Nanobody variants against a bacterial alpha/beta fold hydrolase

Target, an alpha/beta fold hydrolase: MKLFARHLGSAHARPVLIMHGLFGSSDNWMRIGKALGEKYSVYLLDLRNHGNSPHSETHTYPAMTEDVREFLNDHGIDQATLIGHSMGGKVAMLLAQQYPHKVQKLVVVDVAPKVYSTAFFEQLLSALLSLDLSRLRSRQDADAQLASRIPNSVIRNFLLKNLARDEEGRFYWRANLPVLYRSLREIGDTIPEGEPFTGPTLFIRGGNSPYIQPEDEPLLRSRFPTAEIVTIPGAGHWVHYEAPEAFLRVVENFLESRVPGASE

Starting nanobody (VHH), numbered sequentially along the chain: DVQLVESGGGLVQPGGSLRLSCVASGFNFKESFMGWVRQAPGKGLEWVSWIWSPSFIAYADSVKGRFAISRDNAKNTLYLQMNRLKPEDTAVYYCARGEFMFLSLNYAGQGTQVTVSS

Co-folded model of the target and the binder:
Amino acid sequence: MKLFARHLGSAHARPVLIMHGLFGSSDNWMRIGKALGEKYSVYLLDLRNHGNSPHSETHTYPAMTEDVREFLNDHGIDQATLIGHSMGGKVAMLLAQQYPHKVQKLVVVDVAPKVYSTAFFEQLLSALLSLDLSRLRSRQDADAQLASRIPNSVIRNFLLKNLARDEEGRFYWRANLPVLYRSLREIGDTIPEGEPFTGPTLFIRGGNSPYIQPEDEPLLRSRFPTAEIVTIPGAGHWVHYEAPEAFLRVVENFLESRVPGASE
Amino acid sequence: DVQLVESGGGLVQPGGSLRLSCVASGFNFKESFMGWVRQAPGKGLEWVSWIWSPSFIAYADSVKGRFAISRDNAKNTLYLQMNRLKPEDTAVYYCARGEFMFLSLNYAGQGTQVTVSS
Repeated sequence: MKLFARHLGSAHARPVLIMHGLFGSSDNWMRIGKALGEKYSVYLLDLRNHGNSPHSETHTYPAMTEDVREFLNDHGIDQATLIGHSMGGKVAMLLAQQYPHKVQKLVVVDVAPKVYSTAFFEQLLSALLSLDLSRLRSRQDADAQLASRIPNSVIRNFLLKNLARDEEGRFYWRANLPVLYRSLREIGDTIPEGEPFTGPTLFIRGGNSPYIQPEDEPLLRSRFPTAEIVTIPGAGHWVHYEAPEAFLRVVENFLESRVPGASE
Repeated sequence: DVQLVESGGGLVQPGGSLRLSCVASGFNFKESFMGWVRQAPGKGLEWVSWIWSPSFIAYADSVKGRFAISRDNAKNTLYLQMNRLKPEDTAVYYCARGEFMFLSLNYAGQGTQVTVSS
């Protein structure tokens, strides 16, 4: 399907694609994208069922990976660097495995190619889907209705960025919440196995995040033999939001570095 | 400073019960989601249960129907009632505070040992 993207920087610079996580969009990456746009042609994608991209009943890693491959072809991009966070990190890893010649460098933010529990997201989606959008008077009304179930206002404000109005002023979810709810097993699942991706690879973990554990390192190395693993102290799962300067420094250093053994 | 202090572990026979407690300080407990993770000998971390509010609770499949999580926001205390304990439940149990929708071990306590054996 045709994905929505925000483009930053010169179209003639080396291309970088950034893919958000569950409930996110290209908006979440604007600060990072602007900084990288000083040297790179940056595309901030909205993956299917998110942001301004189309909705579909299918929400699987193979399907999302084919969307990104289609995007590369439609934009005449022969090879790009990929930066993927969480769900978007799994898309990026699968793309690198299936189409290694399309991937210059791979950056995976705070996710491993393994199964994760979706119980938290199941409850989160249940709470959001409990809202009767036809009876909402305002965003503040939605916030108030969620407060007893989700008592943290910062999290409610983040989630409610997905609440929008159509041309008739009716509320709708930009994220396709019913499909995401039915697809939670696929979202939490590992990605299909394939040939190891031998290109330059960086895993960035938040020091406070449980998403990449020390016992995951053999798995990372087997799938991505050249992987470097960098921990950003004090950051949780949303590394780029919680420690943007440290995140940028790590990414920029990696993007500027030469691949070991790739040049003489 | 964030502090989480677990208690209530011990040695119990299969089929027995224990109640774990976690006293919290140094943060807004009532607005935080809280949970229990465990580490069995030779295994990685396994989430057990978490709670944000009475209508926002989850359990791992391995403990559903046997364990019950609760909290007392007036006492800044998290609980885990563990019933019909099995040898597979033997682990160190950690109380943890959530960060951006996920439990964080950097905000976990020192843990309490639960041993289930005959």

All structures and binding effects described here come from computational prediction, not from measurement.

Round 1. Mutant: Ser55Thr; predicted classification: affinity-enhancing. Binder Ser55 rests against target Arg149 and makes a backbone hydrogen bond to it. Thr55 keeps the packing, although the hydrogen bond is absent from this model, and binder Met101 gains a contact with target Trp238. Threonine adds a methyl group while remaining small and neutral, which may improve the fit beside Arg149. The Thr55 variant becomes the reference, the design on which new mutations are made and judged.

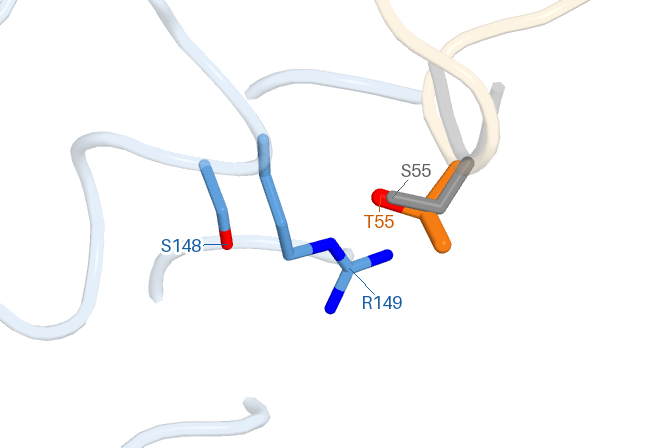
Ser55Thr beside target Ser148 and Arg149, with the old side chain in gray, the new one in orange and target residues in blue. Throughout, dashed lines are the polar contacts of just the one model drawn; only those that persist from model to model count as bonds in the text.

Round 2. Computed Ser53Thr + Phe102Trp vs. the reference; outcome strongly negative for binding. In the reference, binder Ser53 hydrogen-bonds to the backbone of target Ser148 and Arg149, and binder Phe102 lies against target His237. The variant cannot be placed reliably on the target. Both mutations add bulk at contact positions, but this round cannot separate their effects. Neither is kept.

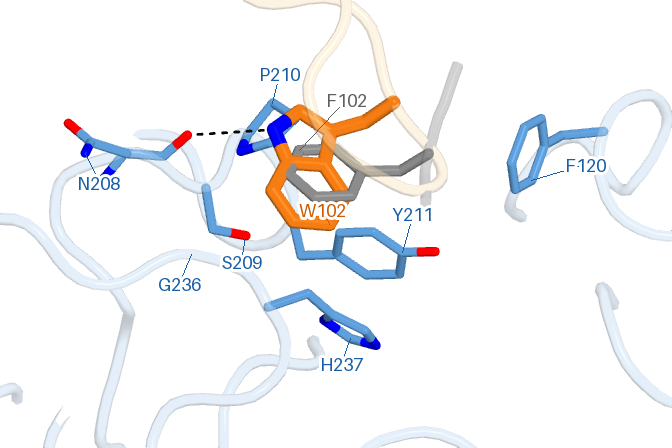
Phe102Trp among target residues including Phe120, Pro210, Tyr211 and His237.

Round 3. With Trp52Ile + Phe56Tyr in place, the binder is predicted to underperform the reference by a wide margin. Binder Trp52 covers target Phe120, Ile150, Pro151, Asn152 and Ile155, while binder Phe56 sits among target Phe120, Gln123, Leu124, Arg149 and Ile150. No dependable complex emerges for the variant. Removing the broad indole ring or pushing a hydroxyl into a largely nonpolar patch could each be responsible. The reference stands.

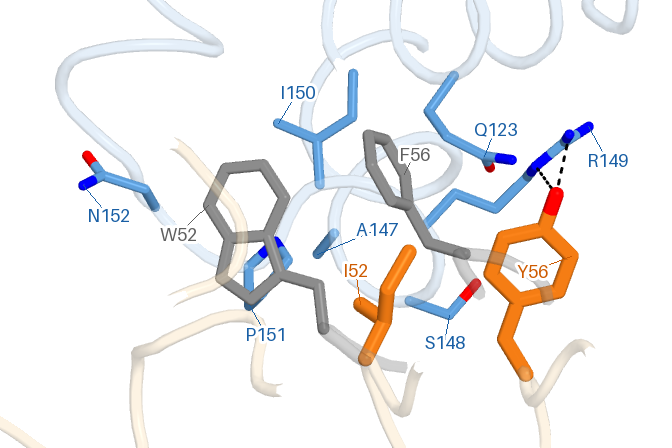
Trp52Ile + Phe56Tyr with target Gln123 and the stretch from Ala147 to Asn152.

Round 4. Summary line: Phe102Tyr and binding to the target. Predicted direction: essentially none. The binder's ring trades its contact with target His237 for one with Pro210. Nearby, binder Met101 leaves target Ile155 and meets Phe121, and binder Leu103 loses target Phe120. These exchanges seem to roughly cancel, and the new hydroxyl shows no hydrogen bond to the target. The reference keeps Phe102.

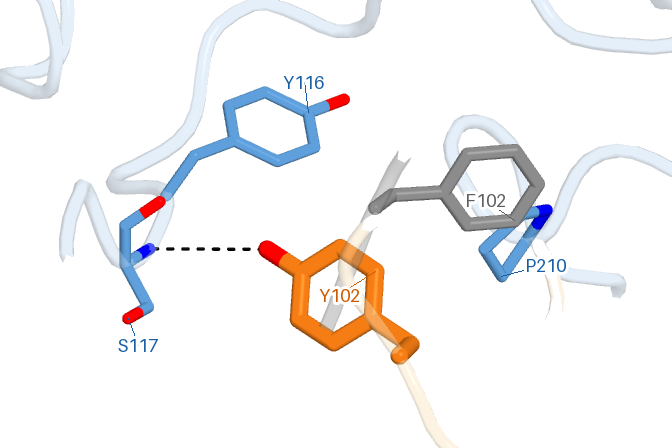
Phe102Tyr near target Tyr116, Ser117 and Pro210, with the old binder superimposed on the new pose.

Round 5. Modelled affinity for the target after Lys30Arg: about unchanged. Either side chain only grazes target Pro151, and both are positively charged, which probably explains the tolerance. Binder Met101 exchanges target Ile155 and Trp238 for Phe121 and Tyr211, and binder Leu103 comes away from target Phe120, with little net effect. Lys30 stays.

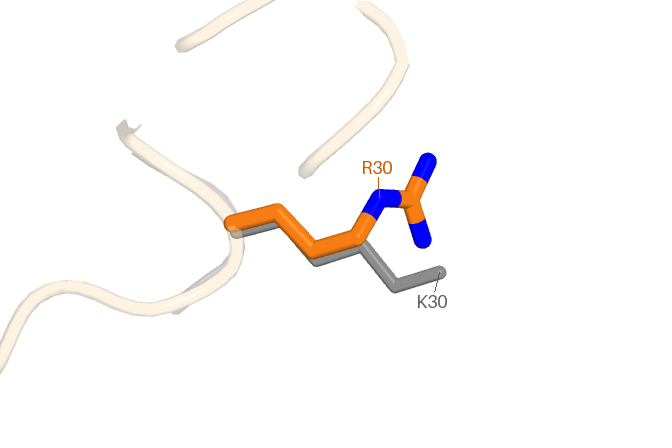
Lys30Arg, with no target residue near enough to be drawn.

Round 6. Swap in Met101Val and the nanobody is expected to end up a weaker binder. In the reference, the long, flexible side chain of binder Met101 reaches target Ile155, Phe158 and Trp238. The short, branched valine only brushes target Phe120. The likely cost is hydrophobic contact given up with nothing else in the loop replacing it. The mutation is dropped.

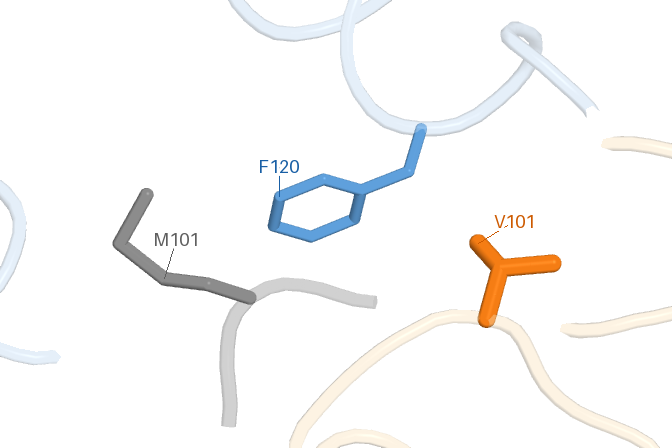
Met101Val near target Phe120, with the old binder superimposed on the new pose.

Round 7. Mutant: Ser53Thr; predicted classification: strongly affinity-reducing. Binder Ser53 lies against target Arg149 and hydrogen-bonds to the backbone of Ser148 and Arg149, whereas the threonine variant finds no convincing bound position. Threonine still has a hydroxyl, so the inference is that its methyl group does not fit so close to the target backbone. This mutation alone is enough to give a loss like that of round 2, which leaves the effect of Phe102Trp unknown. Ser53 is retained.

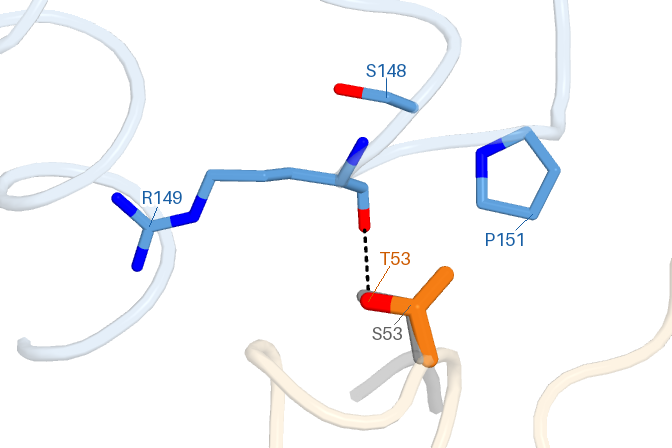
Ser53Thr beside target Ser148, Arg149 and Pro151.

Round 8. Computed Glu31Asn vs. the reference; outcome sharply negative for binding. Binder Glu31 makes only marginal contact with target Pro151, yet the placement of the variant is unresolved. The contacts do not explain a loss this large, though an effect on charge or loop shape is possible. The reference is unchanged.

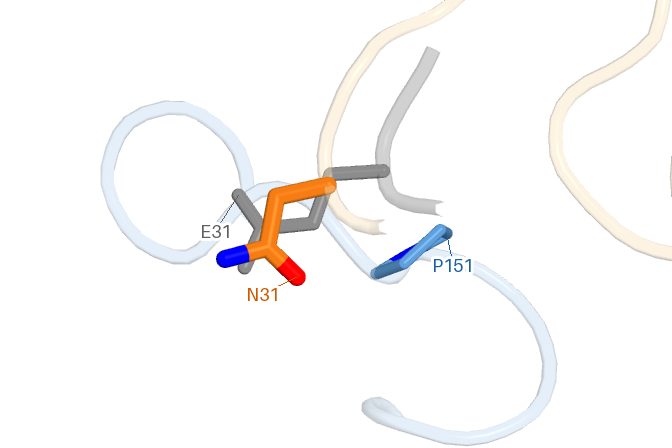
Glu31Asn near target Pro151.

Round 9. With Phe56Ile in place, the modelled binder appears to fall far short of the reference. The ring of binder Phe56 meets target Phe120, Gln123 and Leu124 on one helix, along with Arg149 and Ile150. With isoleucine, no trustworthy binding mode is found. Hydrophobicity alone seems insufficient here, and the site probably needs the reach and flat face of the ring. Phe56 stays.

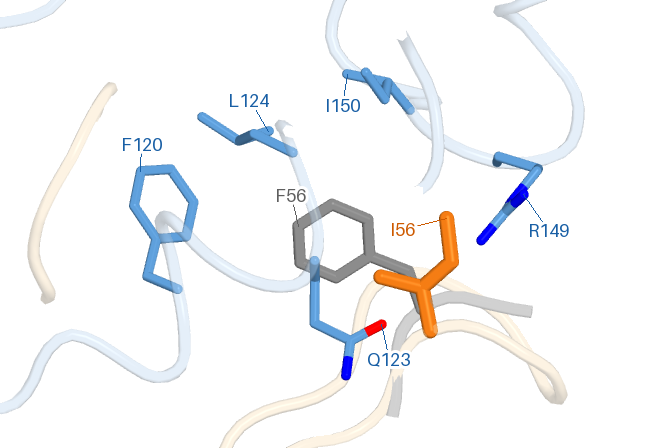
Phe56Ile among target Phe120, Gln123, Leu124, Arg149 and Ile150.

Round 10. Summary line: Thr55Val + Phe56Asp and binding to the target. Predicted direction: steeply downward. Both original binder residues touch target Arg149, and the variant yields no reliable complex. Aspartate could in principle pair with that arginine, but it also puts a charge where a ring lay against target Phe120, Leu124 and Ile150. That is a plausible cause, although the loss of the Thr55 hydroxyl is not tested separately. Both mutations are discarded.

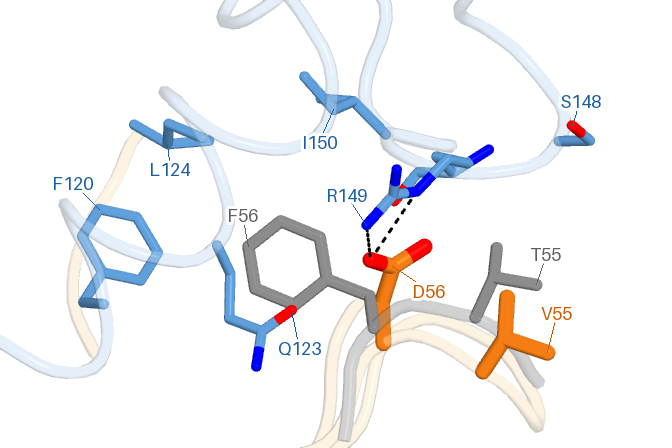
Thr55Val + Phe56Asp with target Phe120, Gln123, Leu124 and Ser148 to Ile150.

Round 11. Predicted affinity for the target after Thr55Glu: greatly reduced. Binder Thr55 leans on target Arg149, so a glutamate might seem well placed for a salt bridge, but the variant has no well-defined position on the target. The site may accommodate only a compact, neutral side chain, and a nearby opposite charge does not guarantee a usable geometry. The reference keeps Thr55.

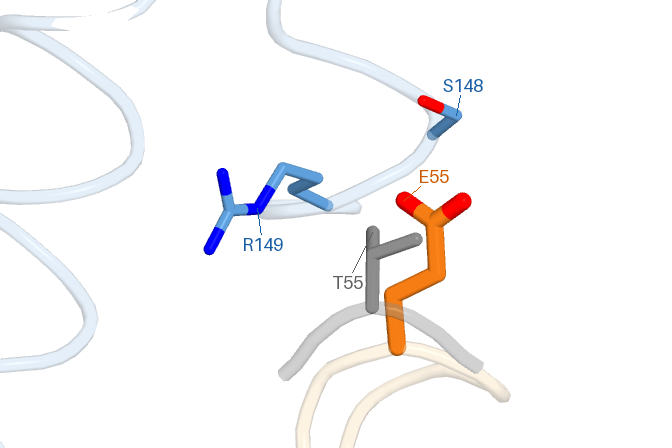
Thr55Glu beside target Ser148 and Arg149.

Round 12. Swap in Phe100Met + Met101Gly and the nanobody is predicted to end up a stronger binder. Binder Phe100 touches only target Val154, whereas Met100 reaches into the aromatic cluster of target Phe120, Phe121, His237 and Trp238. Binder position 101 gives up target Ile155, Phe158 and Trp238, and as glycine just skims Phe120. The pose shifts, and binder Glu99 gains a hydrogen bond to the backbone of target His237 while approaching the like charge of target Glu242. Binder Ile57 loses its backbone hydrogen bond to target Gln123, and binder Leu103 loses target Phe120. Met100 seems to take over as the loop's hydrophobic anchor, perhaps helped by the flexibility of glycine, but the gain can only be assigned to the pair. This variant becomes the reference.

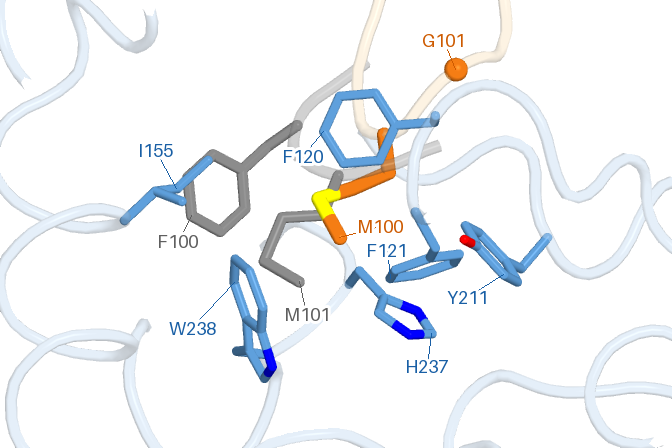
Phe100Met + Met101Gly with target Phe120, Phe121, Ile155, Tyr211, His237 and Trp238, the old binder superimposed on the new pose.

Round 13. Mutant: Trp50Glu; predicted classification: severely affinity-reducing. Binder Trp50 lies over Ala119 and Phe120 on a target helix, and the glutamate variant cannot be positioned with confidence. A smaller, charged side chain is presumably a poor cover for this nonpolar surface. Trp50 is retained.

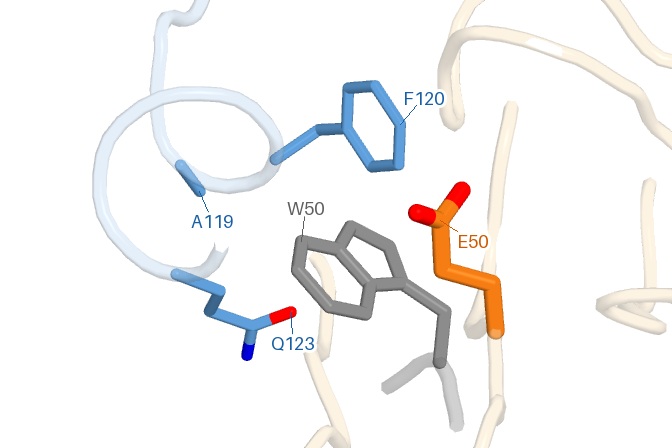
Trp50Glu facing target Ala119, Phe120 and Gln123.

Round 14. Computed Phe56Ile vs. the reference, which now carries Met100 and Gly101; outcome strongly negative for binding. Binder Phe56 still contacts target Phe120, Gln123, Leu124, Arg149 and Ile150, and isoleucine again gives no credible complex. The agreement with round 9 suggests that the ring matters with either version of the loop around position 100. The reference stands.

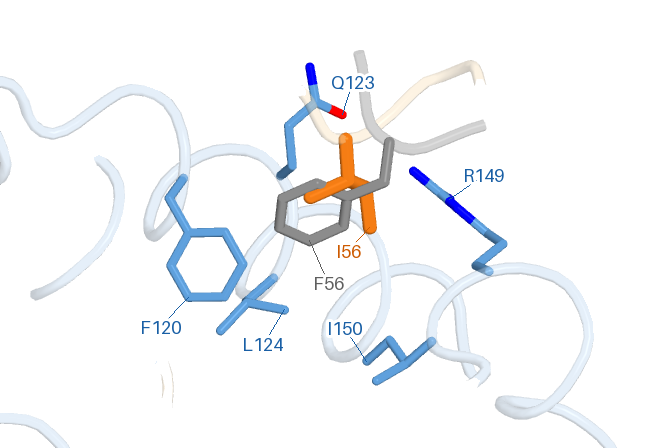
Phe56Ile surrounded by target Phe120, Gln123, Leu124, Arg149 and Ile150.

Round 15. With Glu99Arg in place, the binder is expected to trail far behind the reference. Binder Glu99 touches target Gly236 and hydrogen-bonds to the backbone of His237, but it also sits near target Glu242. Reversing the charge might have relieved that repulsion, yet no reliable binding mode results. The longer arginine may crowd the target loop or disturb the binder's own, and the contacts do not settle which. Glu99 stays.

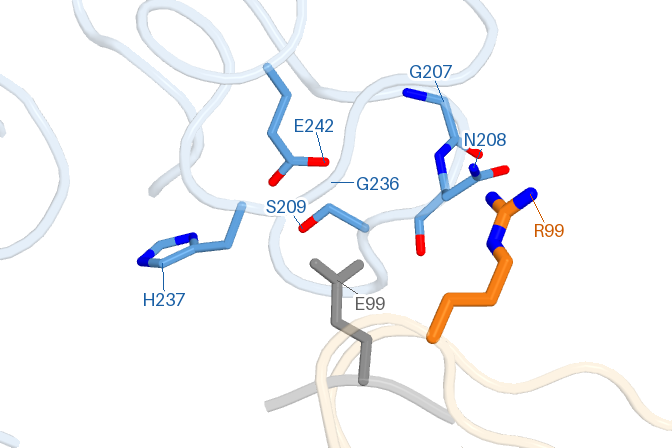
Glu99Arg near target Asn208, Gly236, His237 and Glu242, with the variant superimposed on the earlier design's pose.

Round 16. Summary line: Phe102Tyr, now alongside Met100 and Gly101, and binding to the target. Predicted direction: upward. In the reference, binder Phe102 sits against target Tyr116, Pro210 and Tyr211. Tyr102 keeps Tyr116 and Pro210 and adds a hydrogen bond to the backbone of target Ser117. Binder Glu99 loses both its hydrogen bond to target His237 and its closeness to Glu242, so that bond appears dispensable. The same mutation is neutral in round 4, which suggests that the altered loop now holds the ring where its hydroxyl can find a partner. Tyr102 is kept.

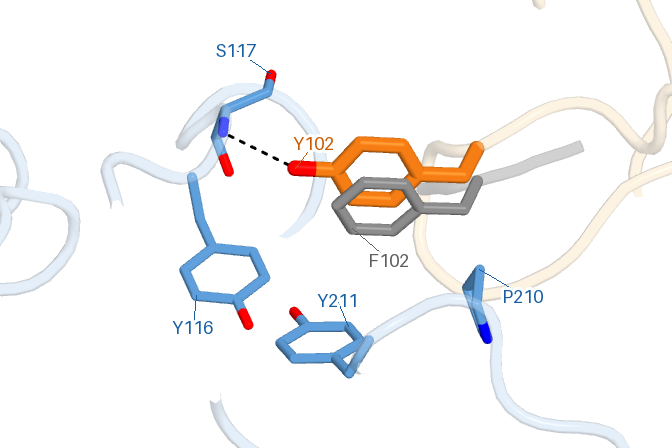
Phe102Tyr with target Tyr116, Ser117, Pro210 and Tyr211.

The best design of the series carries Ser55Thr + Phe100Met + Met101Gly + Phe102Tyr. Its predicted binding is far better than that of the start, and its interface is modelled with moderate confidence.

Final sequence: DVQLVESGGGLVQPGGSLRLSCVASGFNFKESFMGWVRQAPGKGLEWVSWIWSPTFIAYADSVKGRFAISRDNAKNTLYLQMNRLKPEDTAVYYCARGEMGYLSLNYAGQGTQVTVSS

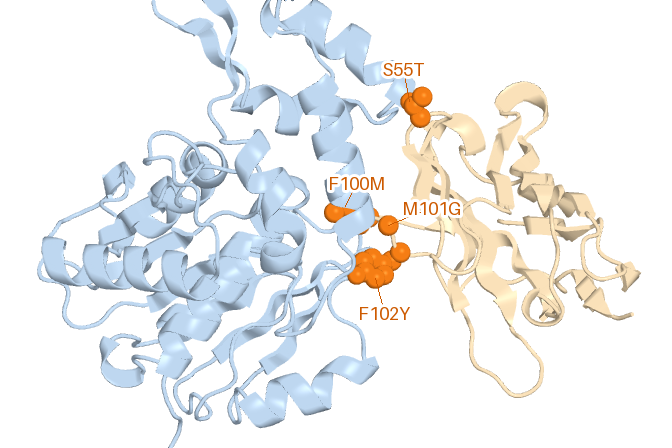
The whole final complex, with the target in pale blue, the binder in pale orange and the side chains that differ from the start as orange spheres.

The predictions favor a binder that surrounds target Phe120 with large hydrophobic side chains, here Phe33, Trp50, Trp52, Phe56 and Met100. Binder Trp50 and Phe56 have the most direct support, since replacing either alone causes a large predicted loss, while Trp52 is changed only as part of a pair. Along target Ser148 and Arg149, small polar binder residues are preferred: serine at 53 to bond with the backbone, and threonine at 55. In the final model, backbone hydrogen bonds also link binder Thr55 to target Arg149 and binder Ile57 to target Gln123.

In the binder's third variable loop, the predictions favor a long, flexible hydrophobic residue reaching toward target Phe121, His237 and Trp238, best supplied here by Met100 together with Gly101. In that setting, tyrosine at 102 adds a hydrogen bond to the backbone of target Ser117. The changes to avoid are extra bulk at binder position 53, a branched aliphatic residue in place of the ring at 56, acidic residues at 50 or 55 and probably 56, and shortening Met101 without supplying another anchor. Binder Glu31 and Glu99 are also best kept, because the one replacement tried at each is strongly disfavored, for reasons the contacts leave open.